# Nanobody mutations against an Ltp-like domain protein

The target is the putative host cell surface-exposed lipoprotein Ltp-like HTH region domain-containing protein of Secundilactobacillus kimchicus.

Target sequence: MGATILATLTLAACGSTSSSSSNSSSQNTTASSSSQKKLPAEYQSALNKAQTYSDTMHLSKKGLYRQLTSSSGEAFEKKPALYAVNHVKANWNENALAKAKDYQDQQSLSPARIKTQLTSSVGKQFTESQANYAVQHLNK

Starting nanobody, numbered sequentially along the chain: QVQLVESGGGLVQAGGSLRLSCAASGFTSPPYAAYWYRQAPGKEREWVAAIYSISGRIEYADSVKGRFTISRDNAKNTVYLQMNSLKPEDTAVYYCYVIRGGSYWGQGTQVTVSA

The two are predicted to dock like this:
Amino acid sequence: MGATILATLTLAACGSTSSSSSNSSSQNTTASSSSQKKLPAEYQSALNKAQTYSDTMHLSKKGLYRQLTSSSGEAFEKKPALYAVNHVKANWNENALAKAKDYQDQQSLSPARIKTQLTSSVGKQFTESQANYAVQHLNK
Amino acid sequence: QVQLVESGGGLVQAGGSLRLSCAASGFTSPPYAAYWYRQAPGKEREWVAAIYSISGRIEYADSVKGRFTISRDNAKNTVYLQMNSLKPEDTAVYYCYVIRGGSYWGQGTQVTVSA
Repeated sequence: MGATILATLTLAACGSTSSSSSNSSSQNTTASSSSQKKLPAEYQSALNKAQTYSDTMHLSKKGLYRQLTSSSGEAFEKKPALYAVNHVKANWNENALAKAKDYQDQQSLSPARIKTQLTSSVGKQFTESQANYAVQHLNK
Repeated sequence: QVQLVESGGGLVQAGGSLRLSCAASGFTSPPYAAYWYRQAPGKEREWVAAIYSISGRIEYADSVKGRFTISRDNAKNTVYLQMNSLKPEDTAVYYCYVIRGGSYWGQGTQVTVSA
């Protein structure tokens, strides 16, 4: 459970604005003054959940999308989920590194096995570049 | 129990400087990442800066790059935001946000920059 970066984003307190010039990655959070600037509720909910999952579970972008759309996960529609993964404040390399550290600390995996776990198509689904970043920075 | 306490906010004239601190306690191991966010009146909370503990990487929002500096003191478990060349549009409540086994927000500290 984690706080949402919704903060960067609109909290439900969406009352205030919705003009989006994107505040998402540098921060946003979208939103602007009048009615036209607010996100639809499902998009805002998806973004809130995306931020929580990224912060607490260190997911890859693909893993996050799957968590948001899967019927056993959050079951968001594809468009709100896609919006969410593209606007969440996340550094995917740092998520991979944090997950790699969890594998090392909790399961004592070697860097090679950690890379395999990070890139697994049935598992974490990080890109090879992200997994390489993670194992390169894992031990100093 | 985890606690984050921000301090260092206040009223300052444009062009001035402030240094914010976020002291963290109650963690059993160092956070993976720490962030500063801010929320101006009537606006959405926005990200300002990040520091990642494992990699050492630092990132800034474009609006503050070159003027703000995030840093940490691991011995004191404290994250800092040095804010230079302040502008009225930097007026906001600044929040510390930390990730370790969960995510945690501080209560915020007010920064007001007068023209």

All structures and binding outcomes described here were computed rather than measured.

## Y32R

Predicted binding after Y32R, in CDR1, was worse than that of the starting nanobody, which remained the current lead. Neither could be placed reliably on the target, so no contact explained the difference.

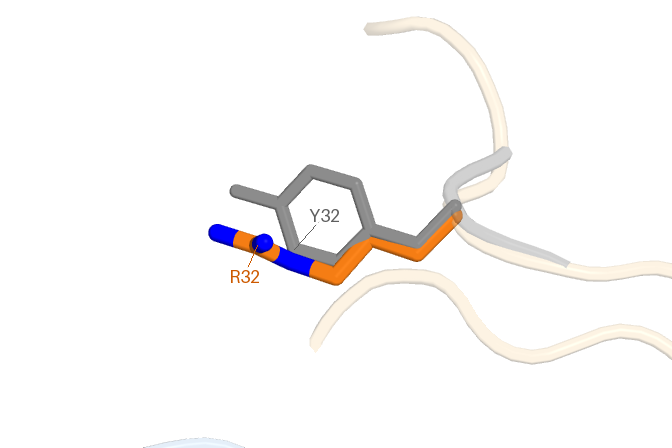
Y32R is shown with the old binder laid onto the new pose, the old side chain gray and the new orange; target residues, blue elsewhere, are too distant to appear. Each close-up shows one of several predicted models, with close polar atoms joined by dashes; the text goes by what most predictions agree on, which may be fewer bonds.

## R57L

The complex bearing R57L, in CDR2, was predicted to be tighter than that of the current lead. A defined pose emerged, with leucine resting against the target's helical E94. A compact nonpolar side chain may suit the carbon stem of that glutamate better than a long, flexible arginine. R57L was carried forward.

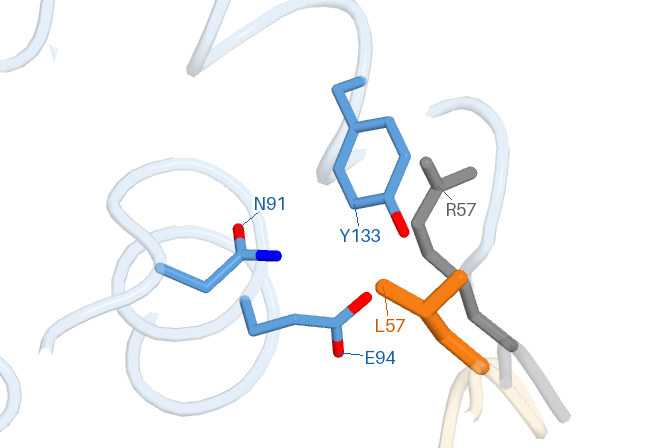
R57L is shown with target residues N91, E94 and Y133.

## Y52R

With Y52R, the nanobody was predicted to bind far less avidly than the current lead. The CDR2 tyrosine had lain against target E94, and arginine left the pose unresolved. Opposite charge was apparently no substitute for the ring's fit.

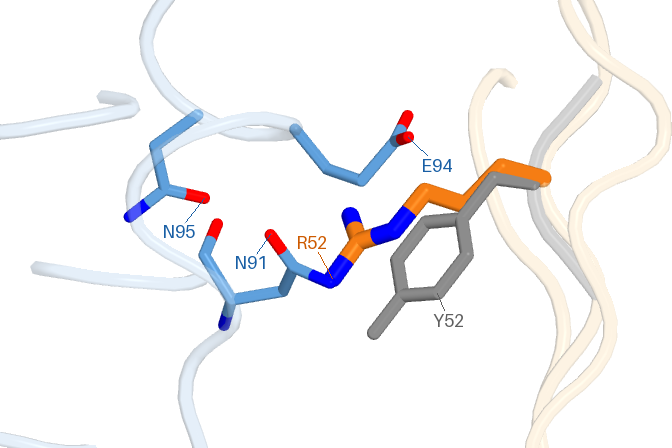
Y52R is overlaid on the earlier pose beside target N91, E94 and N95.

## Y32K

Against the current lead, Y32K lost heavily on predicted binding. The tyrosine had contacted target H58, A98 and D102, forming a hydrogen bond with the last. Lysine gave no dependable pose, perhaps because a positive charge sits poorly near the target's K101.

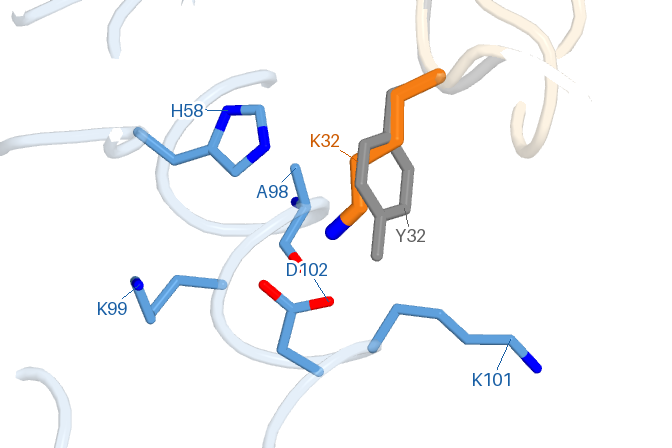
Y32K is overlaid on the earlier pose beside target H58, A98, K99, K101 and D102.

## Y52F+I99L

The Y52F+I99L form was predicted to perform far worse than the current lead. Binder Y52 had met target E94, while I99 in CDR3 had met target D55. Removing a hydroxyl and moving a branch point were modest changes, yet the pose became uncertain. Neither could be blamed separately.

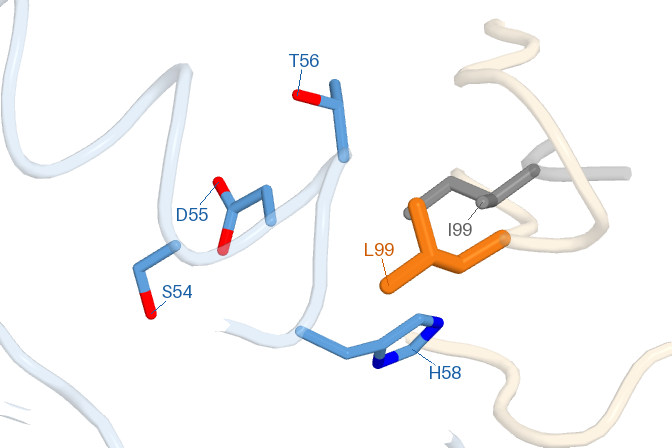
I99L is shown with target S54, D55, T56 and H58.

## Y32F

Predicted binding after Y32F was far worse than that of the current lead. Phenylalanine retained the ring that had met target H58 and A98 but lacked the hydroxyl for bonding to D102. No reliable pose remained, suggesting that the ring alone was insufficient in this design.

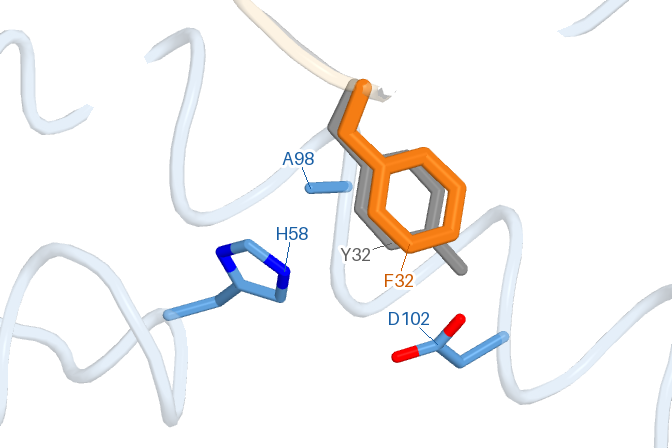
Y32F is overlaid on the earlier pose beside target H58, A98 and D102.

## S103E

The complex bearing S103E was expected to be much looser than that of the current lead. This CDR3 serine had only grazed target T56, and with glutamate the nanobody could not be placed convincingly. Repulsion from the target's neighboring D55 was a plausible cause.

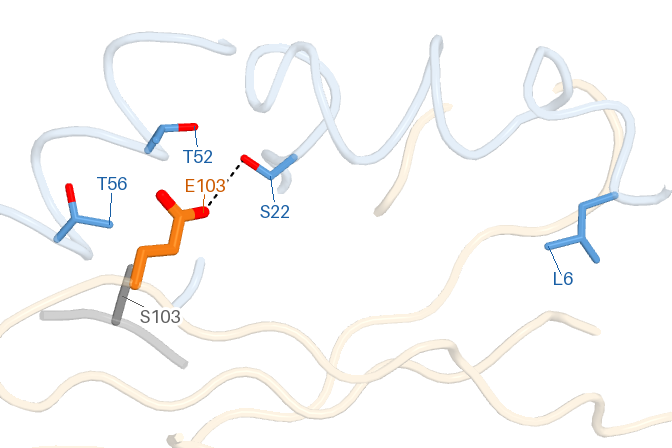
S103E is shown with target L6, S22, T52 and T56.

## S103L

With S103L, the nanobody was predicted to bind more avidly than the current lead. The pose shifted, and leucine settled against the target's helical D55 and T56. Its larger, uncharged side chain probably covered surface that serine could hardly reach. S103L joined R57L in the current lead.

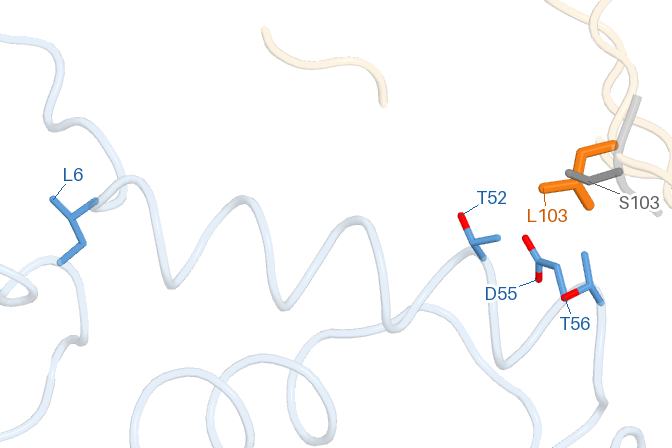
S103L is shown with target L6, T52, D55 and T56.

## L103D

Against the current lead, L103D lost by a wide margin on computed binding. Leucine's contacts with target D55 and T56 gave way to an unsettled pose. As with glutamate, the result suggested that negative charge was unwelcome beside D55.

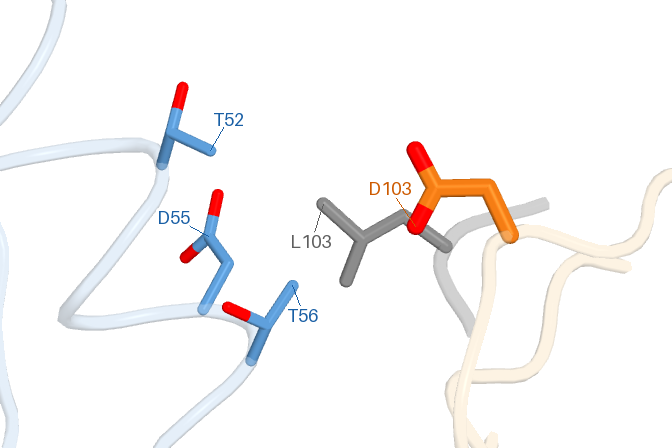
L103D is shown with target T52, D55 and T56.

## Y32L+I54V

The Y32L+I54V form was predicted to perform far worse than the current lead. Binder Y32 had contacted target H58 and A98 and now formed its hydrogen bond with the E94 backbone, while I54 in CDR2 had leaned on target L97 and K101. Both side chains shrank and the pose became unreliable, but their effects could not be separated.

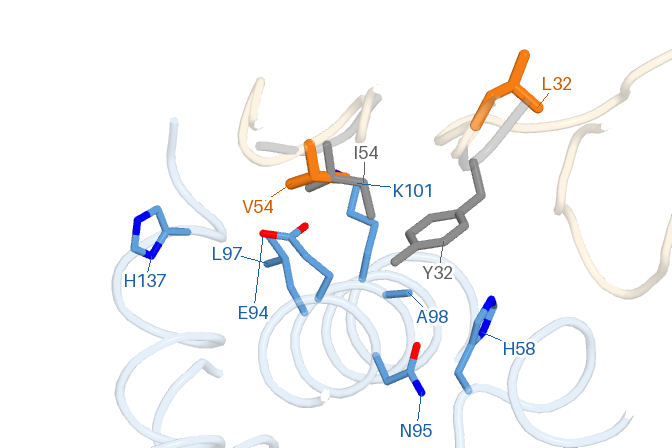
Y32L+I54V is shown with target H58, E94, N95, L97, A98, K101 and H137.

## Y32A+E59S

Predicted binding after Y32A+E59S was far worse than that of the current lead. Alanine removed the ring from beside target H58 and A98, and serine shortened the CDR2 side chain that had formed a hydrogen bond with N91 in a target loop. Either loss, or both, could have accounted for the poorly defined pose.

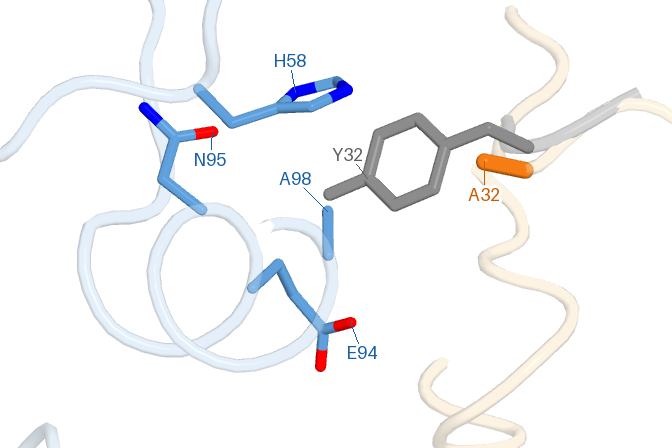
Y32A is overlaid on the earlier pose beside target H58, E94, N95 and A98.

## S53Y+Y97K

The complex bearing S53Y+Y97K was predicted to be tighter than that of the current lead. In CDR3, Y97 had lain against target D55 and formed a hydrogen bond with it; lysine made a salt bridge instead. Position 53 in CDR2 had no persistent target contact before or after. As the pose shifted, binder Y32 gained contact with target K101, and binder L103 drew away from target T56.

Charge pairing offered a reasonable explanation, although neither mutation was tested alone. Both were carried forward.

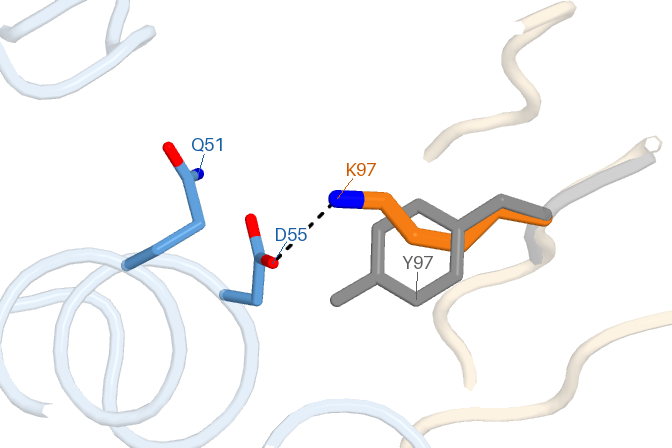
Y97K is shown beside target Q51 and D55, with the old binder laid onto the new pose.

## Y32I

With Y32I, the nanobody was expected to bind more avidly than the current lead. Tyrosine had contacted target H58, A98 and K101 and formed a hydrogen bond with D102, whereas isoleucine merely brushed H58 and A98. These local losses did not explain the gain, but the pose shifted and binder L103 regained target T56, so the nanobody may have seated better overall. Tyrosine was thus dispensable in this background, and Y32I was carried forward.

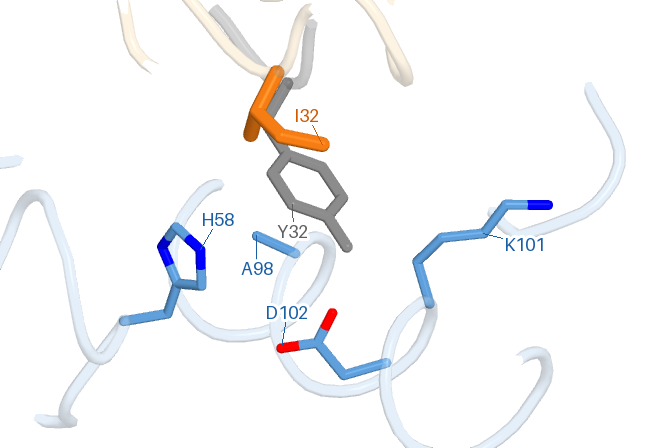
Y32I is shown with target H58, A98, K101 and D102.

## S55G

Against the current lead, S55G lost badly on predicted binding. The CDR2 serine had formed a hydrogen bond with target E94, and glycine yielded no trustworthy pose. Losing the hydroxyl, making the loop more flexible, or both may have been responsible.

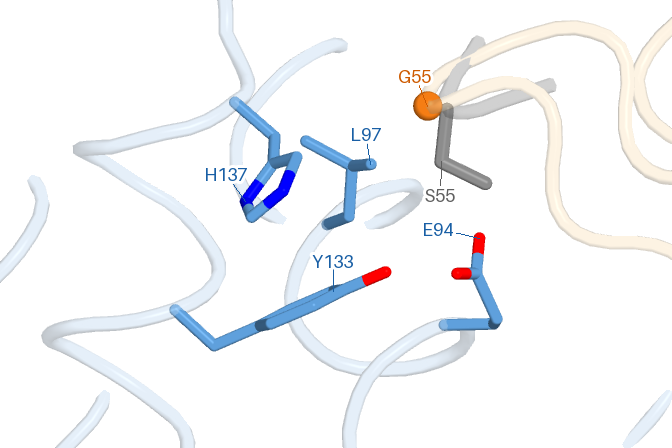
S55G is overlaid on the earlier pose beside target E94, L97, Y133 and H137.

## Y52T

The Y52T form was predicted to perform far worse than the current lead, and its placement was uncertain. Threonine kept a hydroxyl but was probably too short to reproduce tyrosine's contact with target E94. Together with Y52R, this pointed to a need for the ring's size and shape.

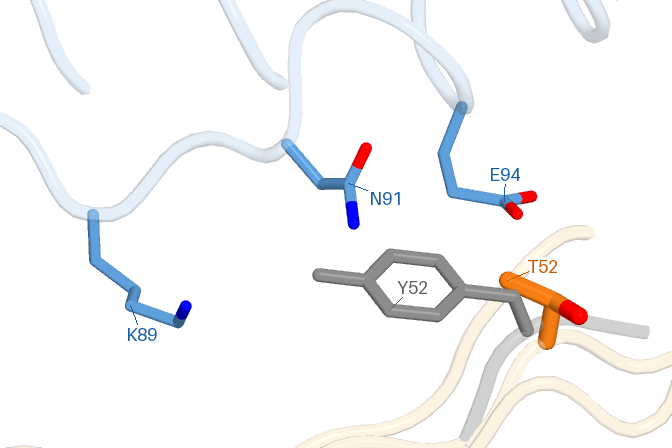
Y52T is overlaid on the earlier pose beside target K89, N91 and E94.

## L57V

Predicted binding after L57V was on par with that of the current lead, which kept its leucine. Valine exchanged firm contact with target E94 for glancing contact with E94 and Y133. The pose shifted and binder Y52 reached target N91, possibly compensating for the smaller side chain.

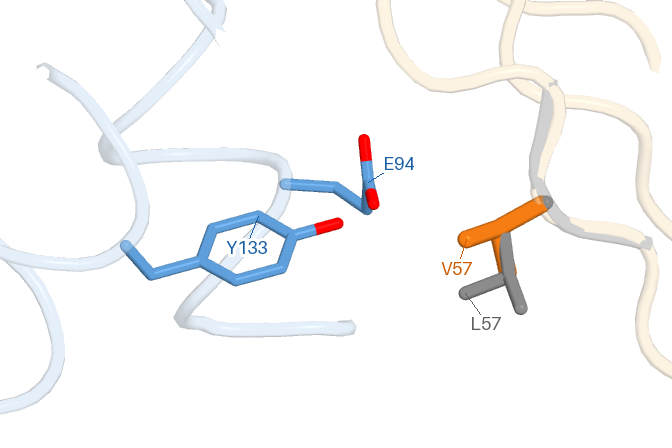
L57V is shown beside target E94 and Y133, with the old binder laid onto the new pose.

## I99Y

The complex bearing I99Y was expected to be looser than that of the current lead. Isoleucine had rested on target D55; tyrosine instead met H58, A98 and D102, forming a hydrogen bond with D102. In the shifted pose, binder I32 settled against target A98 and K101, and binder Y37 formed a hydrogen bond with target D55, but binder L103 lost D55. The new contacts apparently did not repay the loss of aliphatic packing around that aspartate, and I99 was retained.

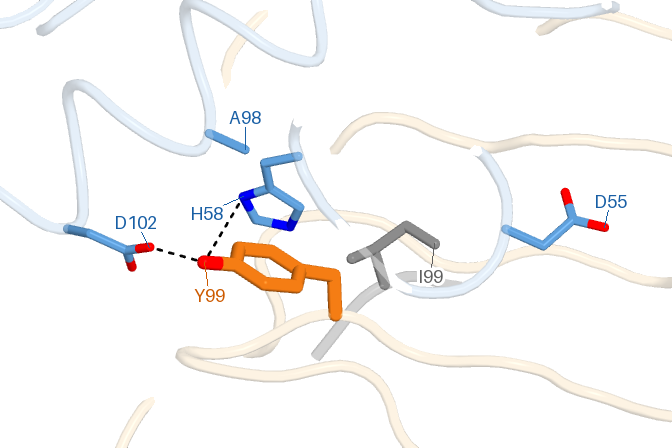
I99Y is shown with target D55, H58, A98 and D102.

## What the predictions favor

The best design overall carried Y32I+S53Y+R57L+Y97K+S103L. Its predicted binding was far better than that of the start, although the modelled interface was only moderately confident.

Final sequence: QVQLVESGGGLVQAGGSLRLSCAASGFTSPPIAAYWYRQAPGKEREWVAAIYYISGLIEYADSVKGRFTISRDNAKNTVYLQMNSLKPEDTAVYYCKVIRGGLYWGQGTQVTVSA

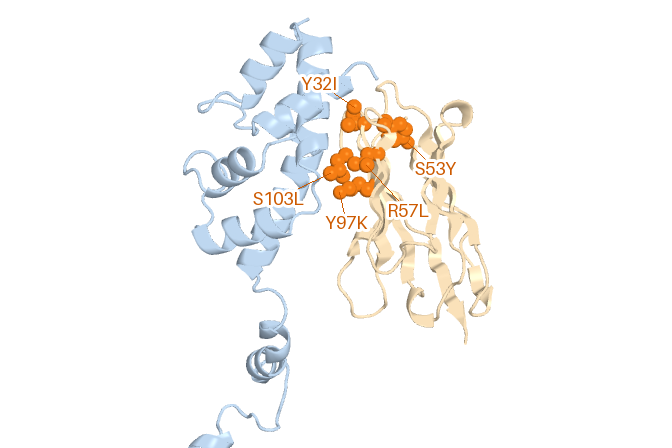
The final complex shows the target in pale blue, the binder in pale orange and the side chains differing from the start as orange spheres.

Around target D55 and T56, the predictions favored aliphatic side chains at binder positions 99 and 103, alongside a lysine at 97 that paired with D55. Around target E94, they favored tyrosine at binder position 52, a hydrogen-bonding serine at 55, and leucine or valine at 57.

Other contacts were not tested in isolation. Binder I54 lay against target L97 and K101, and framework W47 against target K89. Binder E59 formed a salt bridge with K89 and a hydrogen bond with N91. At binder position 32, isoleucine was favored despite its slight contact, whereas arginine, lysine and phenylalanine fared poorly in earlier backgrounds.

The predictions argued against acidic residues at binder position 103, tyrosine's bulk at 99, glycine at 55 and removal of the ring at 52. They favored a close nonpolar fit with a few well-placed polar partners over simply adding contacts or opposite charges.